Editing an antibody Fv against a Bacillota RNA-binding protein

The target, an RNA-binding protein or one domain of it: MCESTAYLITPEGERKIMDYVVEIIPQADGKLFLSDILGEEKIIEGMLKEVKLLDHKIMIEKIN

The starting antibody Fv: VH: EVKLLESGGGLVQPGGSLKLSCAASGFTINRYYMNWVRQAPGKGLEWIGEINRIGDKTNYTPSLKDKFIISRDNAKNTLYLQMIKVRSEDTALYYCVREDNKSDMLDSWGQGTLVTVSA VL: QAVVTQESALTTSPGETVTLTCRSSTGAITTYSAVNWVQEKPDHLFTGLIGGTTNRNPGVPARFSGSLIGDKAALTITGAQTEDEAIYFCALQRGDGIVFGGGTKLTVL

This is the structural model for those sequences.
């Protein structure tokens, strides 16, 4: 069961982007495509930084 | 037409509890994060919290965490707010707000339901 | 704890360009945050204008635009109209939830 939540790392802490992420696909121009278990899709600026498997967290950081 | 209609407001005594409802029409709420926002008389807006699409994860303004329980019933297309041990400062209009997570937008607002806490 | 600050009141005239700002007590507002702008008209009629800092809600007139200017978020109304007289709230999406500003009352004379 996928329970992973994607977060953006910010200077002020972690900002939740999407619950129950099932896909993370790198895009051109430093973007990520994300989709969840219910088919919601989102494109954000950033790259995959870290996957904390035991914490069910996917950490994304901005490149620029 | 997208509509959000809050109900269940009214007069309640301090220390009491009250459960608000938000009936959605023109769309199915199961595709959206849902939010509660309140506005006390003569004051600005205060975000209470959100609930994810499935309904198993909530997030609240930290100072309000133990005062409210957000829930949803996607089969009934309805969002709920349980108010616990209300105080006079909880007097406010309570708004149901739809969130499009794709665009990070609080895009649709209900009319509000008034909760008055008075001894 | 973050405090989001807006101008308390602004006055403009029909046809003028006016910019409302939104500032965070914790530092510059950047692309790390999603900013919403919400319009309140009498009687407590709320309309979502802008989300994701720059994305206009469908049906919202093109004269409304959202941006980042310096260390602040901004709502710009290009060619203000009399019906734009309203209270405008910004909302800053942060790691610990959403924080609303105090609102700006815009008067169009």
């Amino acid at each position: 069961m996928c329970e992973s939540t994607a977060y953006l790392i910010t200077p002020e802490g972690e900002r939740k982007i999407m619950d129950y992420v099932v896909e993370i696909i790198p895009q051109a121009d430093g973007k990520l495509f994300l989709s969840d278990i219910l088919g919601e899709e989102k494109i954000i600026e950033g790259m995959l930084k870290e996957v904390k498997l035991l914490d069910h967290k996917i950490m994304i950081e901005k490149i620029n | 037409e997208v509509k959000l209609l809050e109900s269940g407001g009214g007069l309640v005594q301090p220390g009491g509890s009250l459960k608000l409802s938000c009936a959605a029409s023109g769309f199915t709420i199961n595709r959206y994060y849902m939010n509660w926002v309140r506005q006390a008389p003569g004051k600005g807006l205060e975000w209470i919290g959100e609930i994810n699409r499935i309904g198993d994860k909530t997030n609240y303004t930290p100072s309000l965490k133990d005062k409210f329980i957000i829930s949803r019933d996607n089969a009934k297309n309805t969002l709920y707010l349980q108010m616990i041990k209300v105080r006079s400062e909880d007097t406010a209009l309570y708004y149901c707000v739809r969130e499009d997570n794709k665009s990070d937008m609080l895009d649709s607002w209900g009319q509000g339901t008034l909760v008055t806490v008075s001894a | 704890q973050a405090v989001v600050t807006q101008e308390s009141a602004l006055t403009t005239s029909p046809g003028e360009t006016v910019t409302l700002t939104c500032r965070s007590s914790t530092g510059a507002i950047t692309t790390y945050s999603a900013v919403n702008w919400v319009q309140e008209k009498p009687d407590h009629l709320f309309t979502g204008l802008i989300g994701g800092t720059t994305n206009r809600n469908p049906g919202v007139p093109a004269r409304f635009s959202g941006s980042l200017i310096g260390d602040k978020a901004a709502l710009t109304i290009t060619g203000a109209q009399t019906e734009d007289e309203a209270i405008y709230f910004c909302a800053l999406q942060r790691g610990d939830g959403i924080v609303f500003g105090g609102g700006t009352k815009l008067t169009v004379l």

The site lay mainly on target strands, with loops contributing E12, Y20, L38 and K62. The heavy chain (HC) faced D19, Y20 and the stretch from D36 to K42, while the light chain (LC) faced L8 through R15, and K62. Antibody residues always carry HC or LC here, and unlabelled residues are the target's. Numbering is sequential along each chain.

All structures and binding effects were computed, so treat them as plausible guesses, not measurements. Each trial was built on the reference, the best design up to that point.

We began in CDR-L1 with LC T31D and LC Y32W. The threonine had grazed K62, and the tyrosine had rested against L8 through P11 and K62. Predicted binding stayed about level, so the reference stood. The aspartate formed a salt bridge with K62, the tryptophan traded I9 through P11 for G46, I60 and E61, and LC R94 stopped packing on E12. Gains and losses may have cancelled.

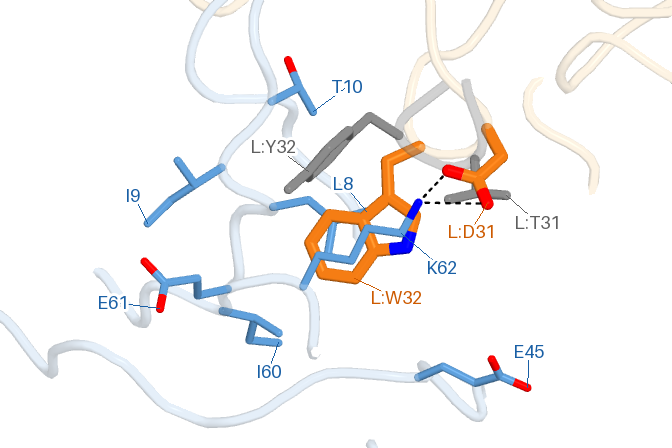
LC Y32W and LC T31D near target L8, I60 and K62, with old side chains gray, new ones orange and target residues blue. Each close-up shows one of several predicted models, with close polar atoms joined by dashes; a bond that most other predictions lack is treated as absent in the text.

Next came HC D100G and HC D104E in CDR-H3. The first aspartate had sat near the like-charged E40, and the second had paired with K42. The reference remained the better predicted binder. The variant had no reliable pose; perhaps glycine loosened the loop, or the longer acid fitted poorly.

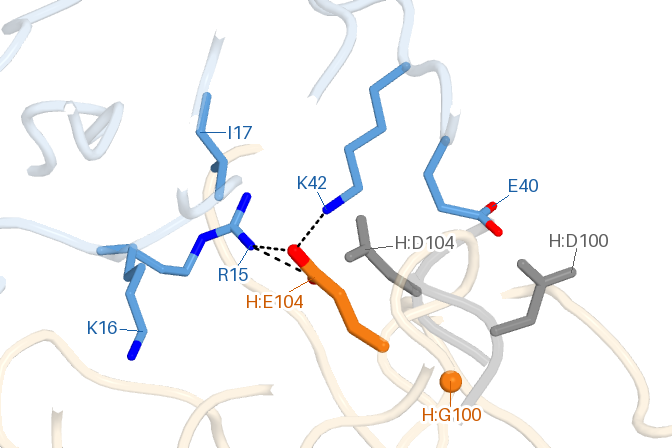
HC D104E and HC D100G with target R15, E40 and K42.

The third trial combined HC K57R and LC T31W. The CDR-H2 lysine had engaged T5, D19 and Y20, and the threonine had grazed K62. Carrying these edits, the antibody was predicted to bind worse. Its position was uncertain, leaving open which larger side chain was responsible.

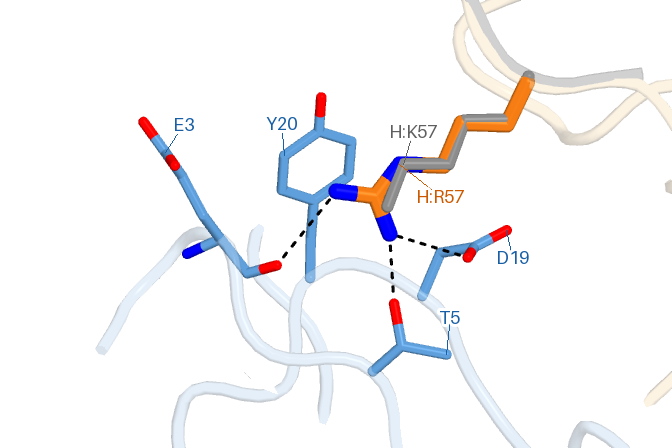
HC K57R with target E3, T5, D19 and Y20.

Then came LC Y32V and LC R94Y. The tyrosine had covered L8 through P11 and K62, and the CDR-L3 arginine had formed a salt bridge with E12. Binding was expected to increase, and both edits entered the reference. Valine kept L8, T10, K62 and the backbone bond to R15, while the new tyrosine lay against E12. Nearby, LC S33 hydrogen-bonded to E12, LC A34 packed on R15, and HC D104 gained a salt bridge with R15. The loops may have settled more snugly, though neither edit could be credited alone.

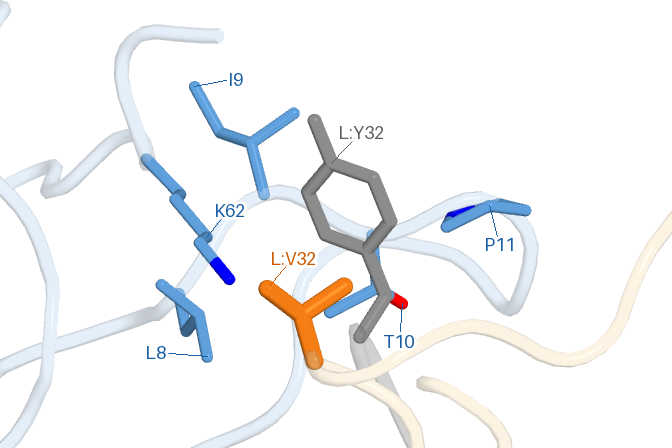
LC Y32V with target L8, I9, T10, P11 and K62.

LC Y94W and LC G95R followed. The tyrosine had leaned on E12, and the glycine had bonded to it backbone to backbone. Predicted binding went down. Tryptophan still met E12, but arginine only brushed E12 and E14. The lost backbone bond suggested that the bulkier loop sat differently.

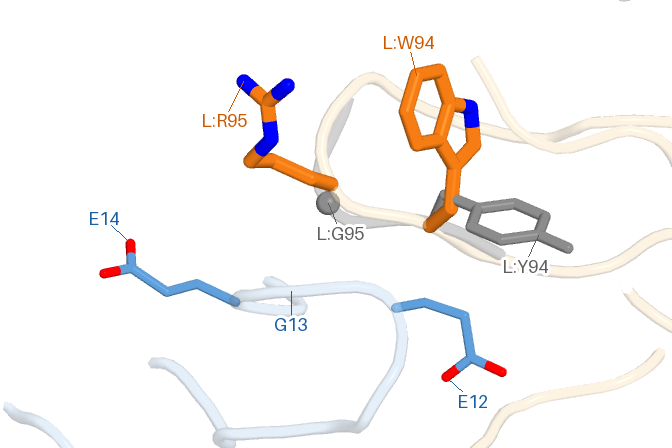
LC G95R and LC Y94W with target E12, G13 and E14.

The sixth trial paired HC D56E with LC V32Y. The aspartate had hydrogen-bonded to and packed on Y20, and the valine had touched L8, T10 and K62. The reference was by far the better predicted binder. No dependable pose emerged. Since the starting design had accommodated this tyrosine, suspicion fell partly on the longer acid.

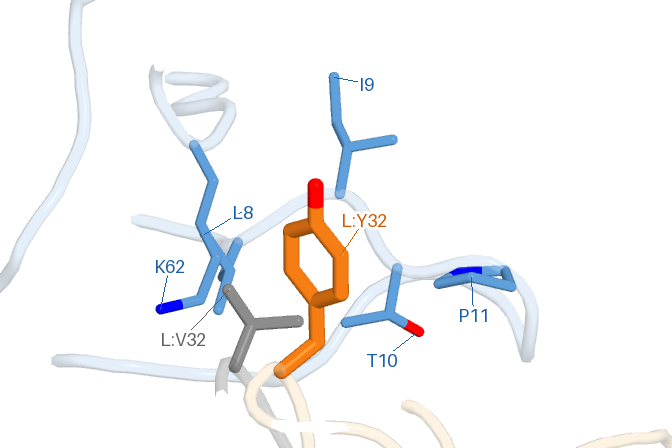
LC V32Y with target L8, T10, P11 and K62.

With LC V32L, LC G95R returned, replacing the valine against L8, T10 and K62 and the glycine bonded to E12. This antibody was predicted to bind worse. Leucine kept valine's contacts. Arginine packed on Y7 and made backbone and ionic bonds to E14, but approached the target's own positive K57. HC E50 gained a salt bridge with K16, while LC T31 lost its bond to K62. The new bridges apparently could not pay for the rearrangement.

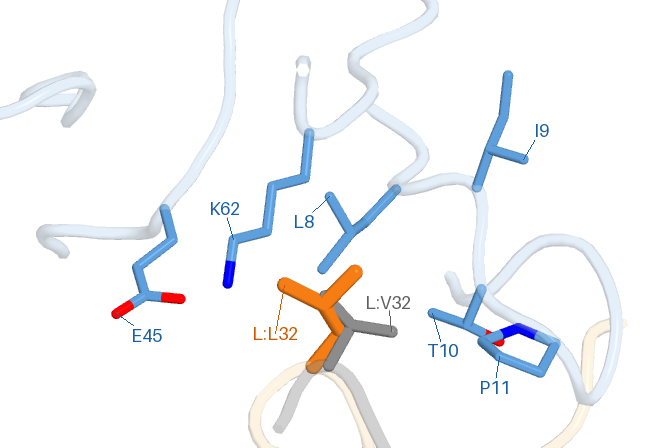
LC V32L with target L8, T10, E45 and K62.

Next were HC I54V and LC Y94K. The CDR-H2 isoleucine had spanned Y20 and L38, and the tyrosine had rested on E12. Binding was expected to decrease. The shorter valine no longer reached L38, and neighbouring HC R53 let go of E40. Lysine packed on E12 without forming a salt bridge, so its charge seemingly offered little compensation.

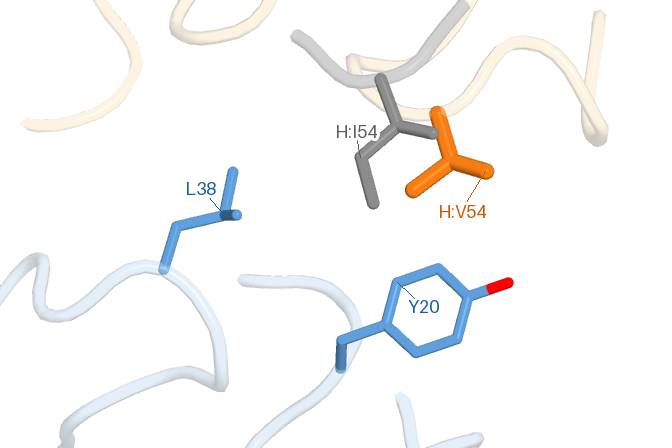
HC I54V with target Y20 and L38.

The ninth trial made LC T53M, at a CDR-L2 position without steady target contact, and LC Y94L, at the tyrosine against E12. Predicted binding fell. Methionine found no lasting partner. Leucine still touched E12, but LC G95 lost its backbone bond there, hinting that tyrosine supported the loop better.

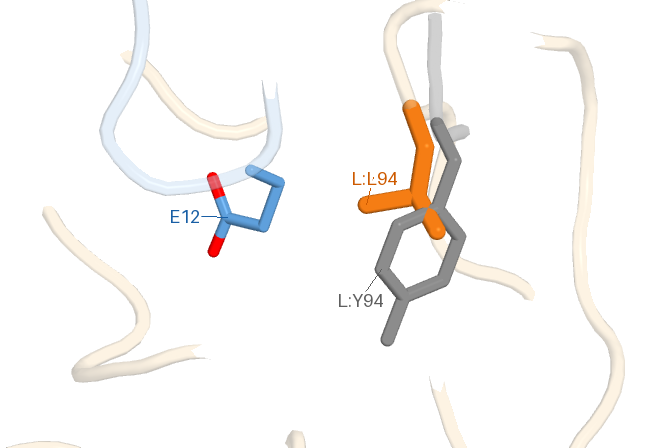
LC Y94L with target E12.

Then came HC K57G and LC L92S. The lysine had reached T5, D19 and Y20 in the starting design, and the CDR-L3 leucine had packed on E12. The reference was predicted to bind far better. The variant could not be placed with confidence, plausibly because both edits removed side chains that had touched the target.

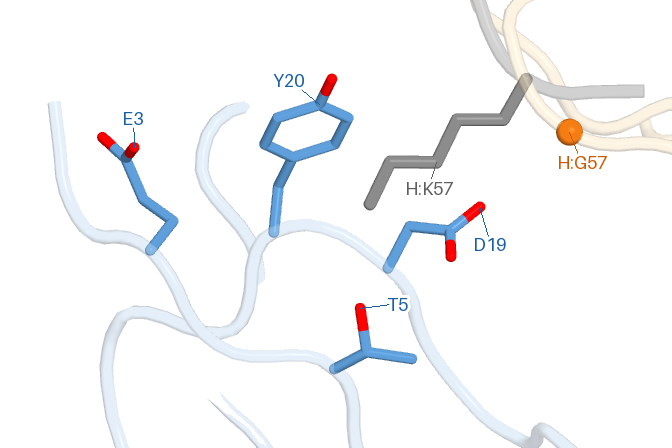
HC K57G with target E3, T5, D19 and Y20.

HC E50P and LC G95L replaced a CDR-H2 glutamate that had skimmed K16 and the glycine bonded to E12. With them, the antibody was predicted to bind far worse. Leucine kept that backbone bond and reached E14, and LC T30 met P11. But proline made no steady contact, HC I54 lost L38, and LC L92 lost E12. Proline, which constrains the backbone and lacks an amide hydrogen, may have distorted CDR-H2.

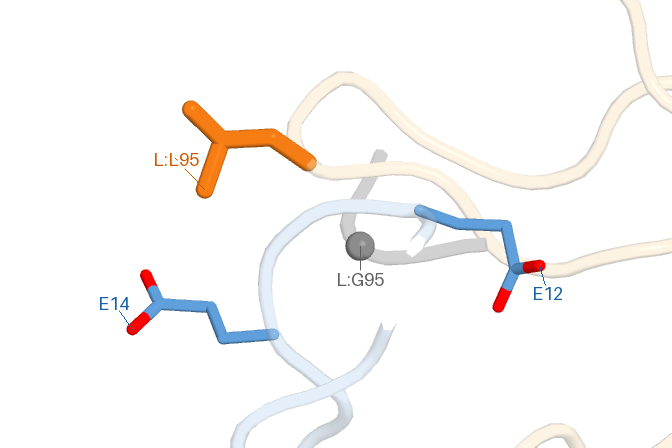
LC G95L with target E12 and E14.

The twelfth trial made LC T31I and LC V32G. The threonine had hydrogen-bonded to K62, and the valine had nestled against L8, T10 and K62. Binding was expected to drop sharply. Isoleucine touched K62 but had no hydroxyl to offer, glycine kept only the backbone bond to R15, and LC L92 left E12. Losing both polar and nonpolar contacts probably loosened CDR-L1.

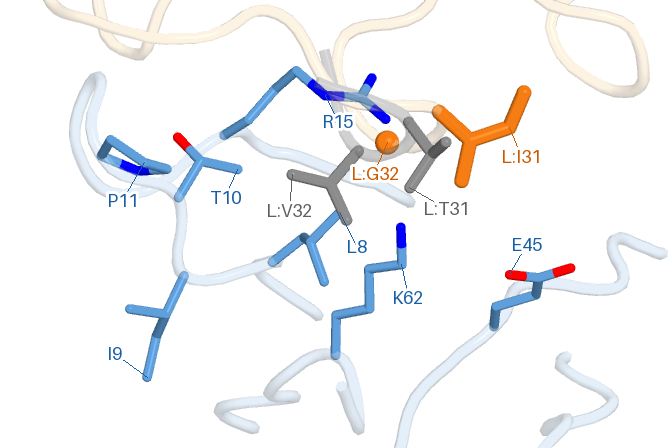
LC V32G and LC T31I with target L8, T10, R15 and K62.

LC V32I and LC Y94Q revisited the valine against L8, T10 and K62 and the tyrosine against E12. Predicted binding went far down. With no trustworthy pose, there were no contacts to explain so large a change.

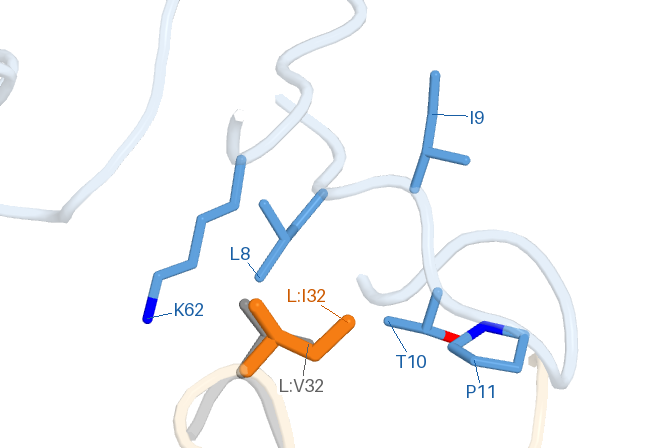
LC V32I with target L8, T10, P11 and K62.

Next came HC R53H and LC S33N. The CDR-H2 arginine had packed on L38 and formed salt bridges with D36 and E40, and the CDR-L1 serine had bonded to E12. The reference was much the stronger predicted binder. The pose was uncertain, but histidine, shorter and mostly neutral, seemed a poor match for those acids.

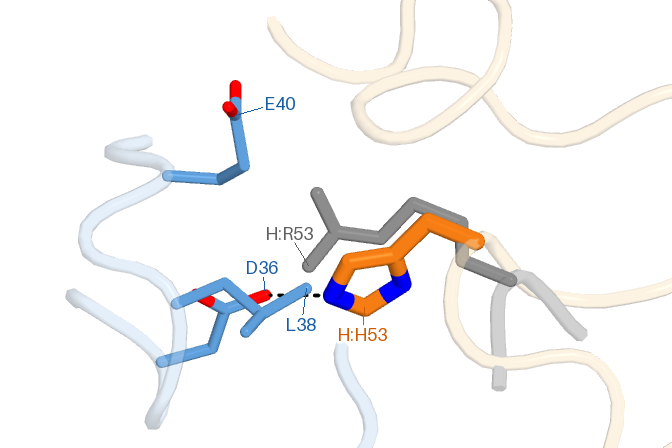
HC R53H with target D36, L38 and E40.

HC E99R and HC S103K changed CDR-H3 residues that had no steady hold on the target. Carrying them, the antibody was predicted to bind better, and it became the reference. The lysine found no regular partner, the arginine sat near the like-charged K16, and LC G95 lost its bond to E12. However, HC Y33 gained packing and a backbone bond at D19, and HC E50 paired with K16. The benefit seemed indirect, perhaps from a reshaped loop or from added positive charge near an acid-rich surface.

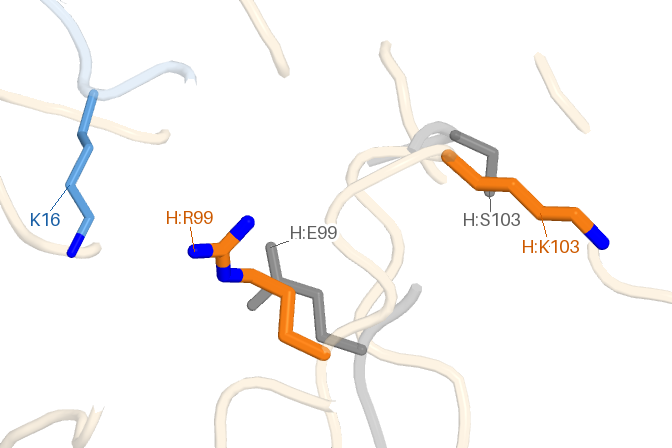
HC E99R and HC S103K with target K16.

HC I54L and LC S33R then replaced the isoleucine against Y20 and L38 and the serine bonded to E12. Binding was expected to decrease greatly. Leucine added I37, arginine bonded to the E12 backbone, and HC N52 reached D19. Yet HC Y33 stopped packing on D19, and both HC E50 and HC R99 drew away from K16. A shift across the interface may have undone the preceding gains.

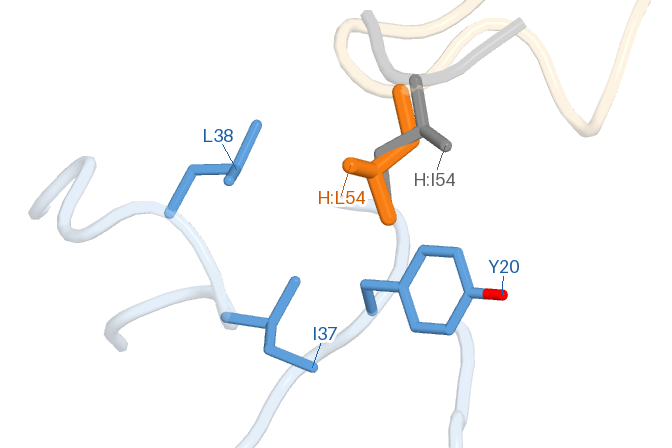
HC I54L with target Y20, I37 and L38.

The best design overall therefore carried LC Y32V, LC R94Y, HC E99R and HC S103K. It was predicted to bind far better than the start, with moderate confidence in its interface.

Its sequence: VH: EVKLLESGGGLVQPGGSLKLSCAASGFTINRYYMNWVRQAPGKGLEWIGEINRIGDKTNYTPSLKDKFIISRDNAKNTLYLQMIKVRSEDTALYYCVRRDNKKDMLDSWGQGTLVTVSA VL: QAVVTQESALTTSPGETVTLTCRSSTGAITTVSAVNWVQEKPDHLFTGLIGGTTNRNPGVPARFSGSLIGDKAALTITGAQTEDEAIYFCALQYGDGIVFGGGTKLTVL

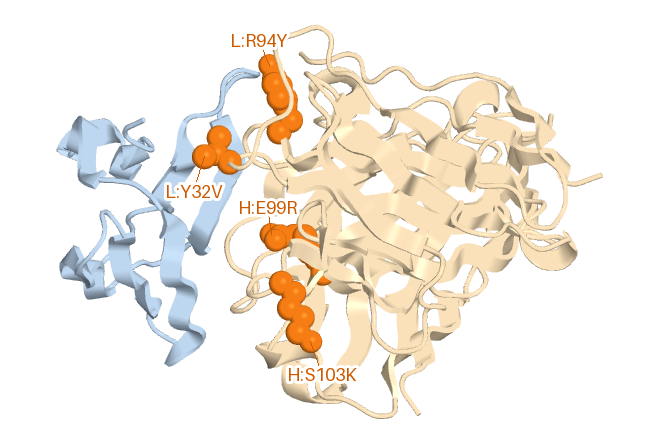
The final complex, with the target pale blue, the antibody pale orange and side chains that differ from the start as orange spheres.

So what did this target want? Edits came in pairs, which made each position's preference tentative. On the heavy chain, the predictions favored a long positive side chain at HC R53 for D36, branched hydrophobic packing at HC I54 for Y20 and L38, and a short acid at HC D56 for Y20. HC K57 supplied hydrogen bonds to E3 and T5, HC Y33 a ring and hydroxyl for D19, and HC N101 bonds to I17, E40 and K42. The acids HC E50 and HC D104 met K16, R15 and K42, with positive residues favored as a pair at HC 99 and HC 103.

On the light chain, the predictions favored a compact valine at LC 32 for L8, T10 and K62, flanked by small hydroxyl side chains at LC T31 and LC S33. E12 was best served by packing from LC L92 and LC Y94, with glycine at LC 95 bonding to the target backbone, finally at E14 and K16. The predictions argued against bulk at LC 95, proline at HC 50, stripping contact residues down to glycine, and counting on an extra salt bridge to improve predicted binding.